The binder covers a patch of the bacterial hydrogenase accessory protein HypB that runs from the N-terminal segment, across loops bearing cysteines and acidic side chains, to a pair of helices. All structures and outcomes here are computed rather than measured, so any effect on binding may be mistaken.

The target sequence is: MKIDLKQPILDKNDRLADANRALFAEHHVFVVDLLASPGSGKTSTILATIEALRDEFNIAVIEGDIASNVDAAKISAQGIPAVQINTGGACHLESDMVRRAVDVLDLESLDLIIVENVGNLVCPTDFDLGEGSKVMILSVPEGDDKPLKYPGVFQAAEAIVLNKVDTLGVFDFDADAFSDAVRQLNPEAPIFPIAATKGDGVDAWADWLRARIRAVQ

The starting design, a 69-residue helical minibinder, is: MEELLKNVAYYLMHINPKLAEFAMILLERIKYGKKGIPYDEEFYEEYEEEYGDELYDFIKENFPEELEQ

Modelled complex:
């Protein structure tokens, strides 16, 4: 086989991520990379986040999706700049994809960019996009055993959003076992229980973001 | 082995994303198993049953020296 086993893809991505990070720092923009499974309520969490913060901050969204622009259209309908990335079937975003989306945005006017990564809990974890923080989203209906299946994303996340907590009475979810498993992988990341479609619990999550946005201003 | 699997997974991510996902799951199982972190072996075994032969064949065909040495 003709493939060179040296890592030109990851090395190239890391150099572009460094360039993205420098650009975001120059413009005082905080970038959060949201990693989530498809059933977690990613878009509803983004919409709830925007609602909580838009009166204070200028927000844009970059949507990673395999073959659709539906989520970007929902966000644009709220009057928020949204850029859709078509990954061409890739299970992740890379720094060059993010940079092309950012080049369409007016960075001088922005405080926060929310990146909705591809709906995969494994592939995106190792890709630096130049973001300030990686945050993962999961939901109660998906069960409490994800830390045993996807340890890498739990270790990488600086915060964990547990969505759909209004369904705790319906689904078999052991919150204490989940929290204990998370702490074995990540001693510091807060867990934010929310019901995004109802706005419940969103304030504490928004406060976490607010602190980080203000730290780069 | 971890380096080989990482290289293989990243190459596959644009060509065969499902196979790449399995390679990454295998890599995580190895990495966190060395740390003594509990892992869902039934979850891994379901993936290995479906994708294990395909990943091995890919490595054997494209990187045969890595398997023999």
């Amino acid at each position: 086989m003709k493939i060179d086993l040296k890592q030109p893809i990851l090395d190239k991505n890391d150099r572009l991520a460094d360039a993205n990070r420098a650009l975001f720092a120059e413009h005082h923009v905080f970038v959060v990379d949201l990693l989530a499974s498809p059933g977690s309520g990613k878009t509803s969490t983004i919409l709830a986040t925007i609602e909580a913060l838009r009166d204070e901050f200028n927000i844009a969204v970059i949507e990673g999706d395999i073959a659709s622009n539906v989520d970007a259209a929902k966000i644009s309908a709220q009057g928020i700049p949204a850029v859709q990335i078509n990954t061409g079937g890739a299970c992740h975003l890379e720094s060059d994809m993010v940079r092309r989306a950012v080049d369409v945005l007016d960075l001088e006017s922005l405080d926060l960019i929310i990146v909705e990564n591809v709906g995969n809990l494994v592939c995106p974890t190792d890709f630096d996009l130049g973001e300030g923080s990686k945050v993962m989203i999961l939901s109660v209906p998906e069960g409490d055993d994800k830390p045993l299946k996807y340890p890498g994303v739990f270790q990488a996340a600086e915060a964990i959003v547990l969505n759909k907590v209004d369904t705790l009475g319906v689904f078999d979810f052991d919150a204490d076992a989940f929290s204990d498993a998370v702490r074995q992988l990540n001693p510091e990341a807060p867990i934010f229980p929310i019901a995004a479609t109802k706005g419940d619990g969103v304030d504490a999550w928004a406060d976490w973001l607010r602190a980080r946005i203000r730290a780069v201003q | 082995m971890e380096e080989l699997l990482k290289n293989v997974a990243y190459y596959l991510m644009h060509i065969n994303p499902k196979l790449a996902e399995f390679a990454m799951i295998l890599l995580e199982r190895i990495k966190y198993g060395k740390k003594g972190i509990p892992y869902d072996e039934e979850f891994y075994e379901e993936y290995e049953e479906e994708y294990g032969d395909e990943l091995y064949d890919f490595i054997k065909e494209n990187f045969p020296e890595e398997l023999e040495q």

Each candidate carries three substitutions in the binder and is compared with the baseline, the best design so far. Because the substitutions arrive together, explanations for any one of them are inferences.

The first candidate combines Y11W, P38A and D40E. The binder's Tyr11, in helix 1, rests on target Ile3. In its loop, Pro38 grazes target Leu148 and Gln184, while Asp40 lies against Leu148 and Lys149, near the like-charged Asp145. Predicted affinity falls sharply. No reliable pose emerges, so contacts cannot show why.

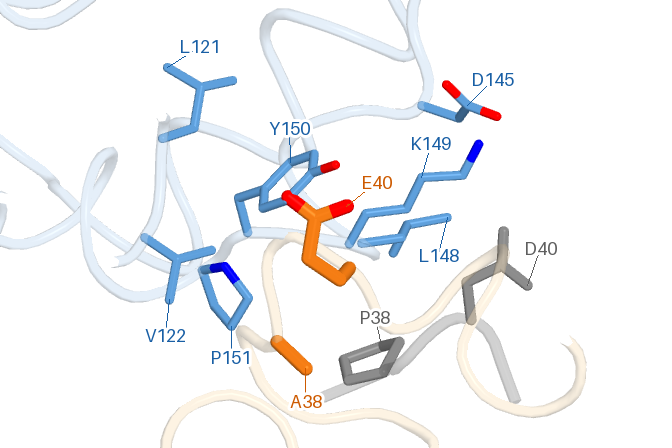
D40E and P38A laid onto the earlier pose near target Asp145, Leu148 and Lys149, with old side chains gray, new ones orange and target residues blue. The close-ups each come from a single predicted structure, whose polar contacts are dashed; the discussion ignores those that don't recur across predictions.

Next come N7E, E28D and K31L. Asn7 in helix 1 hydrogen-bonds to the backbone of target Leu5. In helix 2, Glu28 does the same with target Gly152, and Lys31 brushes Gln155. This candidate ranks far worse. Its placement is also uncertain, though shortening Glu28 could put that backbone out of reach.

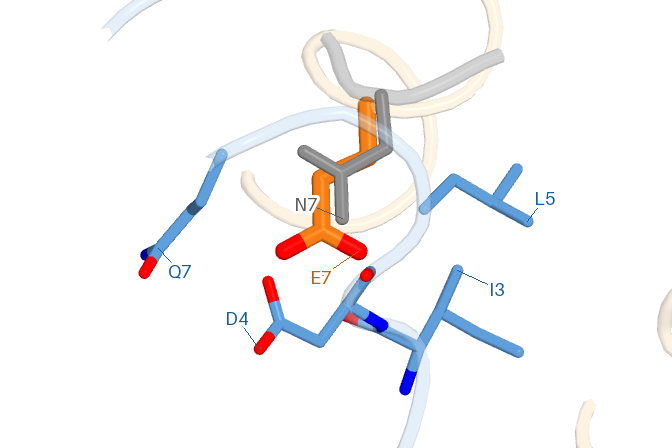
N7E beside target Ile3, Asp4 and Leu5.

Y10F, M13S and L27K span the first two helices. The binder's Tyr10 contacts target Leu10 and Phe127 and hydrogen-bonds to Asp126. Its Met13 lies against Cys91, His92, Cys123 and Phe127, while Leu27 has no steady partner. Predicted affinity rises, and this becomes the baseline.

Binder Phe10 now nestles among target Ile9, Leu10, Asn13, His92, Glu94 and Phe127, and the small Ser13 sits lightly against the Cys91 loop. Lys27 forms a salt bridge with target Asp126, and the unchanged Lys6 engages that residue's backbone. Lysines may serve this acidic spot better than the tyrosine hydroxyl, leaving the ring free to settle on nonpolar surface.

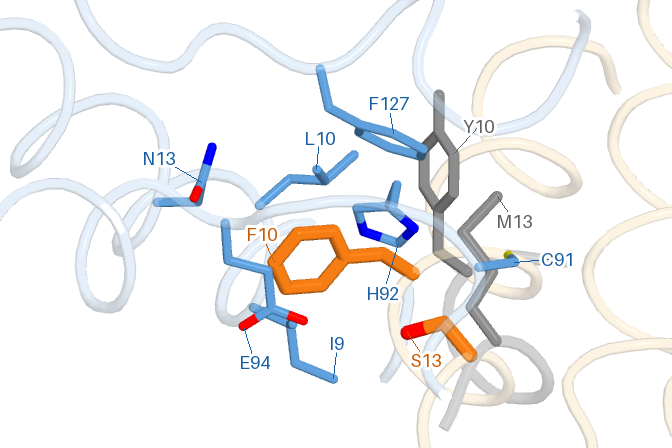
Y10F and M13S among target Ile9, Leu10, Cys91, His92 and Phe127.

Another candidate brings E3Q, K6R and Y32H. In helix 1, Glu3 skims target Leu10, and Lys6 lies along Leu10, Asp126 and Phe127. Tyr32 in helix 2 covers target Pro151, Gly152, Gln155 and Leu185. The result ranks worse. Arg6 adds a salt bridge to Asp126, but His32 keeps only Pro151, and the lost coverage may outweigh the new charge pair.

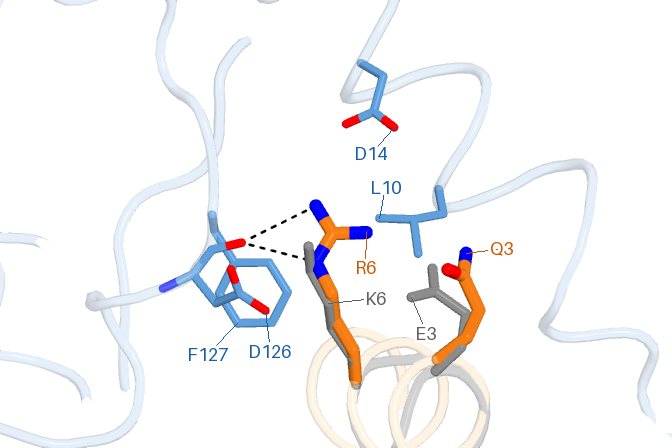
K6R and E3Q near target Leu10, Asp126 and Phe127.

F10Y, S13D and E28V alter the ring beside target Ile9, the serine by the Cys91 loop and the glutamate bonded to Gly152. The design is predicted to bind far more weakly. Binder Asp13 makes hydrogen bonds to Cys91 and His92 but brings its charge close to target Glu94, a likely repulsion. Tyr10 loses His92, and Val28 trades a hydrogen bond for contact with Pro151.

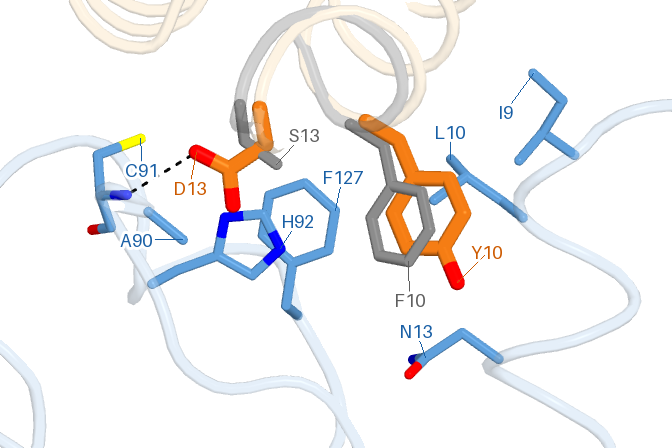
F10Y and S13D near target Ile9, Leu10, Cys91 and His92.

With A9V, F43L and F63M, the changes spread out. Ala9 in helix 1 has no steady contact, Phe43 in helix 3 lies on target Lys149 and Tyr150, and the loop residue Phe63 meets Leu5. Predicted affinity drops steeply. Leu43 retains only Tyr150, and although Val9 reaches target Phe127, the binder's Lys6 loses both Phe127 and Asp126. The larger neighbor may displace it.

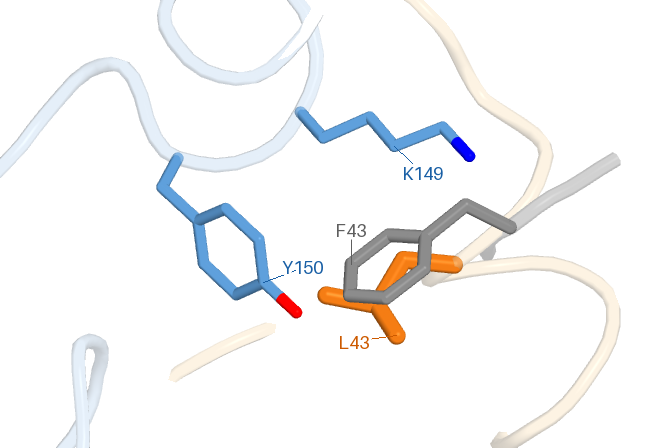
F43L beside target Lys149 and Tyr150.

N7A, A9R and F10Y all fall in helix 1, where Asn7 now touches target Leu10, Ala9 is free and Phe10 sits by Ile9. Together they are expected to reduce affinity greatly. Arg9 pairs with target Asp126, but binder Lys6 again lets go, and Tyr10 keeps only Leu10 and Phe127. The arginine seems to compete for an occupied site.

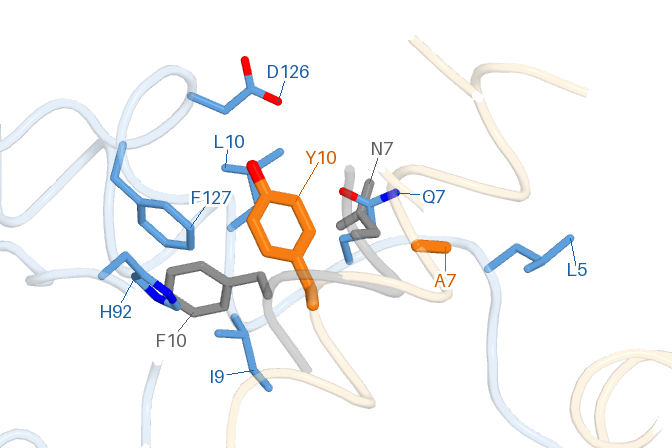
F10Y and N7A near target Leu5, Ile9, Leu10 and Phe127.

Then come K6W, S13P and E65H. Lys6 holds the backbone of target Asp126, Ser13 borders the Cys91 loop, and Glu65 in helix 4 just reaches Lys2. The candidate ranks far worse. Trp6 loses the hydrogen bond and Phe127, while the binder's His14 slips off Ala90 and Glu94. Proline, which lacks a backbone NH, may distort helix 1.

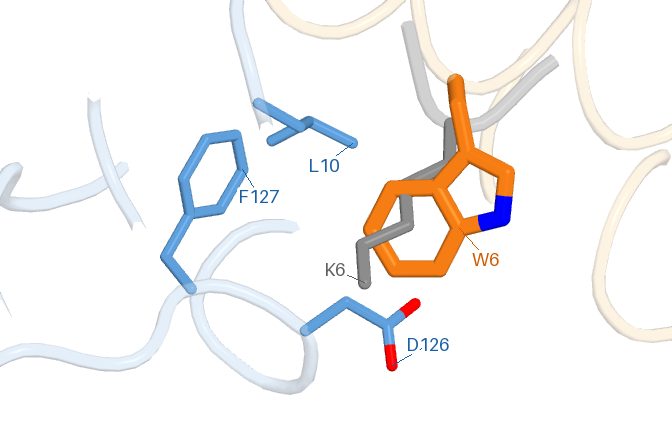
K6W beside target Leu10, Asp126 and Phe127.

H14T, E28T and Y32Q shrink three side chains: His14 in helix 1, bonded to target Glu94; Glu28, bonded to Gly152; and Tyr32, spanning Pro151 to Leu185. Predicted affinity falls. Neither threonine keeps its predecessor's hydrogen bond. Gln32 still bonds to target Gln155 but leaves Gly152 and Leu185, suggesting that this bond cannot stand in for a ring.

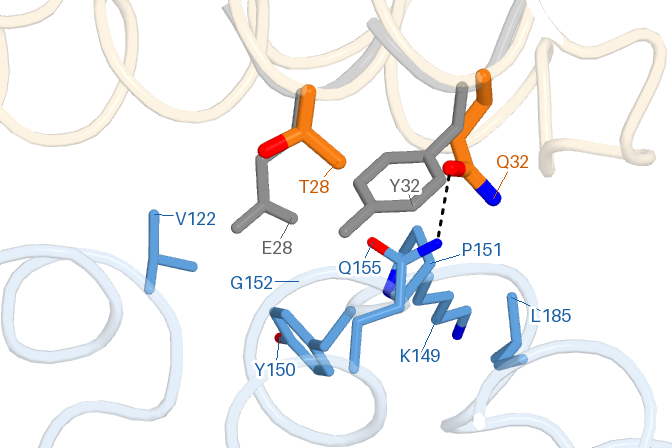
Y32Q and E28T near target Pro151, Gly152, Gln155 and Leu185.

In helix 2, E21D, M24R and Y32W replace a glutamate on target Val122 and Cys123, a methionine on Asp126 and Phe127, and the tyrosine over Pro151. Binding is predicted to be much weaker. Arg24 bridges to Asp126 but leaves Phe127, and binder Lys6 loses both, perhaps through crowding of positive charges. Asp21 swaps Cys123 for a bond to Asn120, and the bulkier Trp32 misses Gly152.

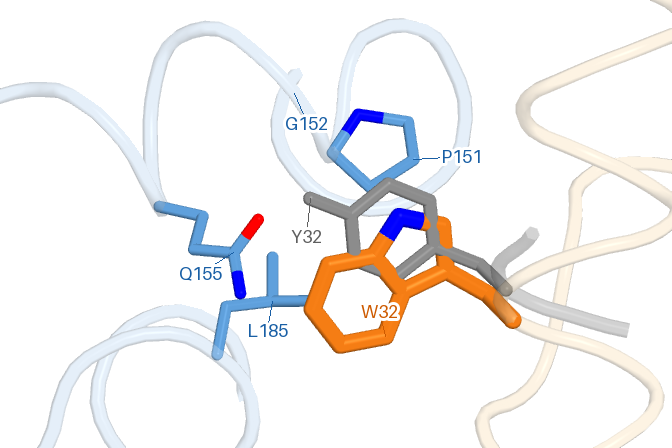
Y32W against target Pro151, Gly152, Gln155 and Leu185.

E21D appears again with K31A and D40E. The original residues touch target Val122 and Cys123, Gln155, and Leu148 and Lys149, respectively. This combination ranks far worse. Glu40 preserves the backbone hydrogen bond to Leu148 and avoids Asp145, so its contacts explain little. Asp21 bonds to Asn120 but leaves both former partners, possibly because it is too short, and Ala31 has no steady contact.

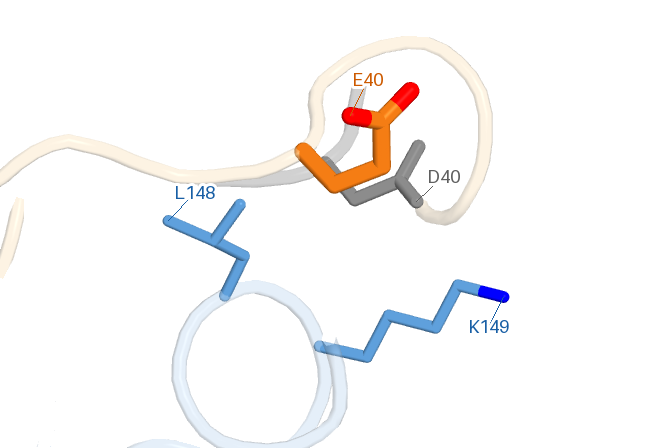
D40E beside target Leu148 and Lys149.

S13Y, Y32S and P38M change the serine at the target's Cys91 loop, the ring on Pro151 and the proline near Leu148. A large loss of affinity is predicted. With no dependable pose, crowding at position 13 and lost packing at 32 are only guesses.

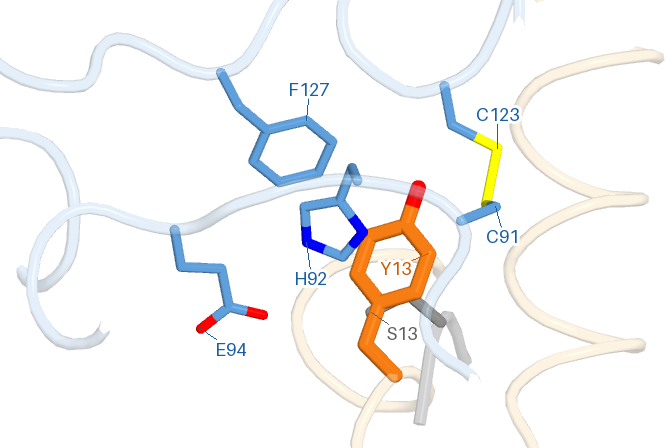
S13Y near target Cys91, His92 and Glu94.

E28H, Y32F and G33T cluster in helix 2. Glu28 bonds to the backbone of target Gly152, Tyr32 bonds to Gln155 while covering Pro151, and Gly33 has no steady partner. The candidate is predicted to bind more tightly and becomes the baseline.

His28 touches target Thr125 and Gly152 and hydrogen-bonds to Asp126, removing a negative charge from that aspartate's neighborhood. Phe32 keeps all the tyrosine's packing, while binder Lys31 takes over the bond to Gln155, so the hydroxyl appears dispensable. Thr33 stays off the target.

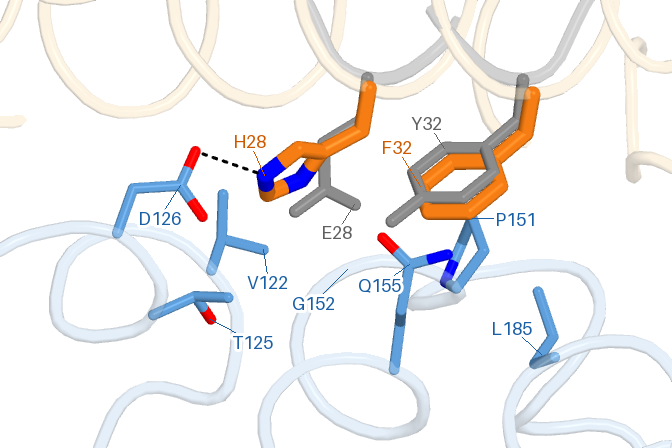
Y32F and E28H among target Thr125, Asp126, Pro151, Gly152 and Gln155.

Against this baseline come K6L, A20R and P64A. Lys6 contacts target Leu10, Asp126 and Phe127, Ala20 in helix 2 grazes Cys91 and Cys123, and Pro64 in helix 4 has no steady contact. Predicted affinity falls a long way. Leu6, unable to donate a side-chain hydrogen bond, keeps only Leu10. Arg20 presses on Cys91 and His92 and may dislodge binder Ser13, which loses a backbone bond to Cys91 present in the baseline.

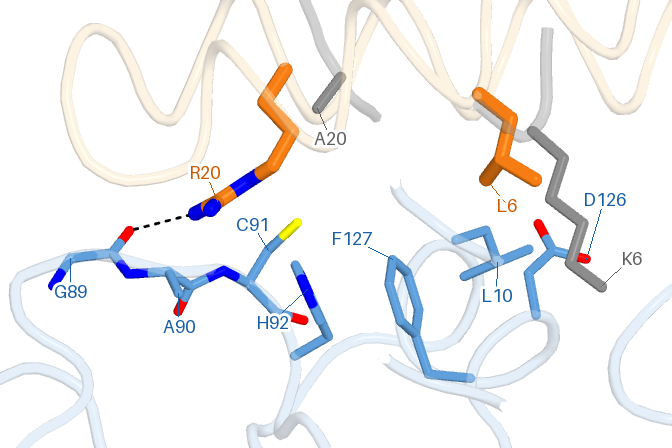
K6L and A20R near target Leu10, Cys91, His92 and Asp126.

V8Y, M24I and K27H replace a helix 1 valine skimming target Leu5, the methionine on Asp126 and Phe127, and the lysine paired with Asp126. The design ranks far worse. Tyr8 gains contact with Leu5, but Ile24 shifts toward Val122, and His27, shorter and usually neutral, forms no salt bridge. Binder Lys6 also loses its hydrogen bond, so a loosened hold on Asp126 is a plausible cause.

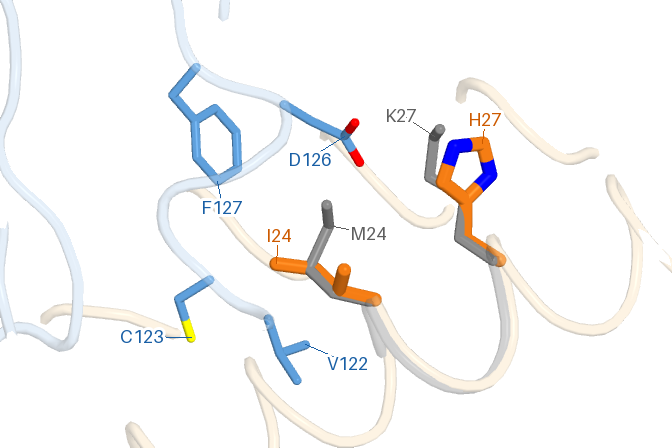
M24I and K27H near target Val122, Asp126 and Phe127.

F10Y, I25M and P38A alter the ring by target Ile9, a helix 2 isoleucine on Val122 and the proline near Leu148. They are expected to reduce affinity. Tyr10 and Met25 keep the same partners, so their own contacts do not explain it. Elsewhere, binder His28 leaves Thr125 and Gly152 and Phe32 leaves Gln155, hinting at a shift in helix 2.

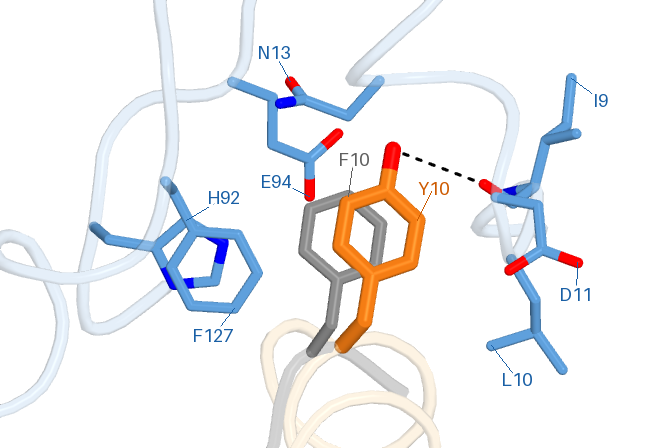
F10Y among target Ile9, Leu10, Asn13, Glu94 and Phe127.

The best design overall carries Y10F, M13S, L27K, E28H, Y32F and G33T. It ranks far better than the start, and its interface is predicted with confidence.

Its sequence is: MEELLKNVAFYLSHINPKLAEFAMILKHRIKFTKKGIPYDEEFYEEYEEEYGDELYDFIKENFPEELEQ

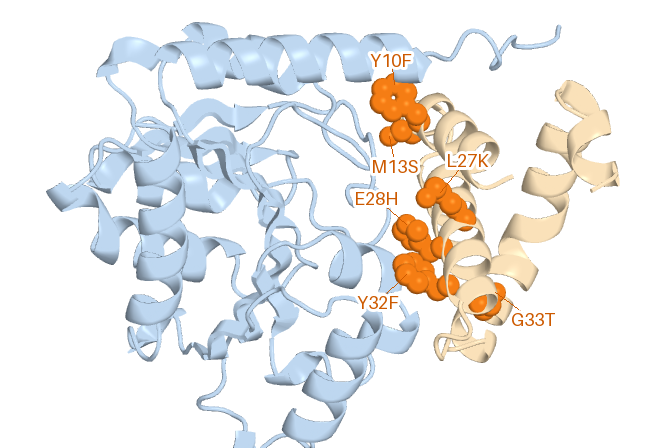
The final complex, with the target pale blue, the binder pale orange and side chains that differ from the start as orange spheres.

The predictions favor a binder with two phenylalanines: one at position 10 against target Ile9, Leu10 and Phe127, and one at 32 over Pro151, Gly152 and Leu185. Between them, target Asp126 is best met by the binder's Lys6, Lys27 and His28, with Met24 packed alongside. A small, neutral serine at 13 suits the target's Cys91 and His92, next to a histidine at 14 that bonds to Glu94. Binder Glu21 on Val122 and Cys123, and Asp40 and Phe43 around Lys149, complete the main contacts.

With the caution that no substitution is tested alone, the predictions argue against tyrosine at 10; an acid, proline or large ring at 13; shorter side chains at 21 or 28; and anything much smaller or bulkier than phenylalanine at 32. They also disfavor extra arginines around Asp126, whose new salt bridges can come at the expense of contacts already in place.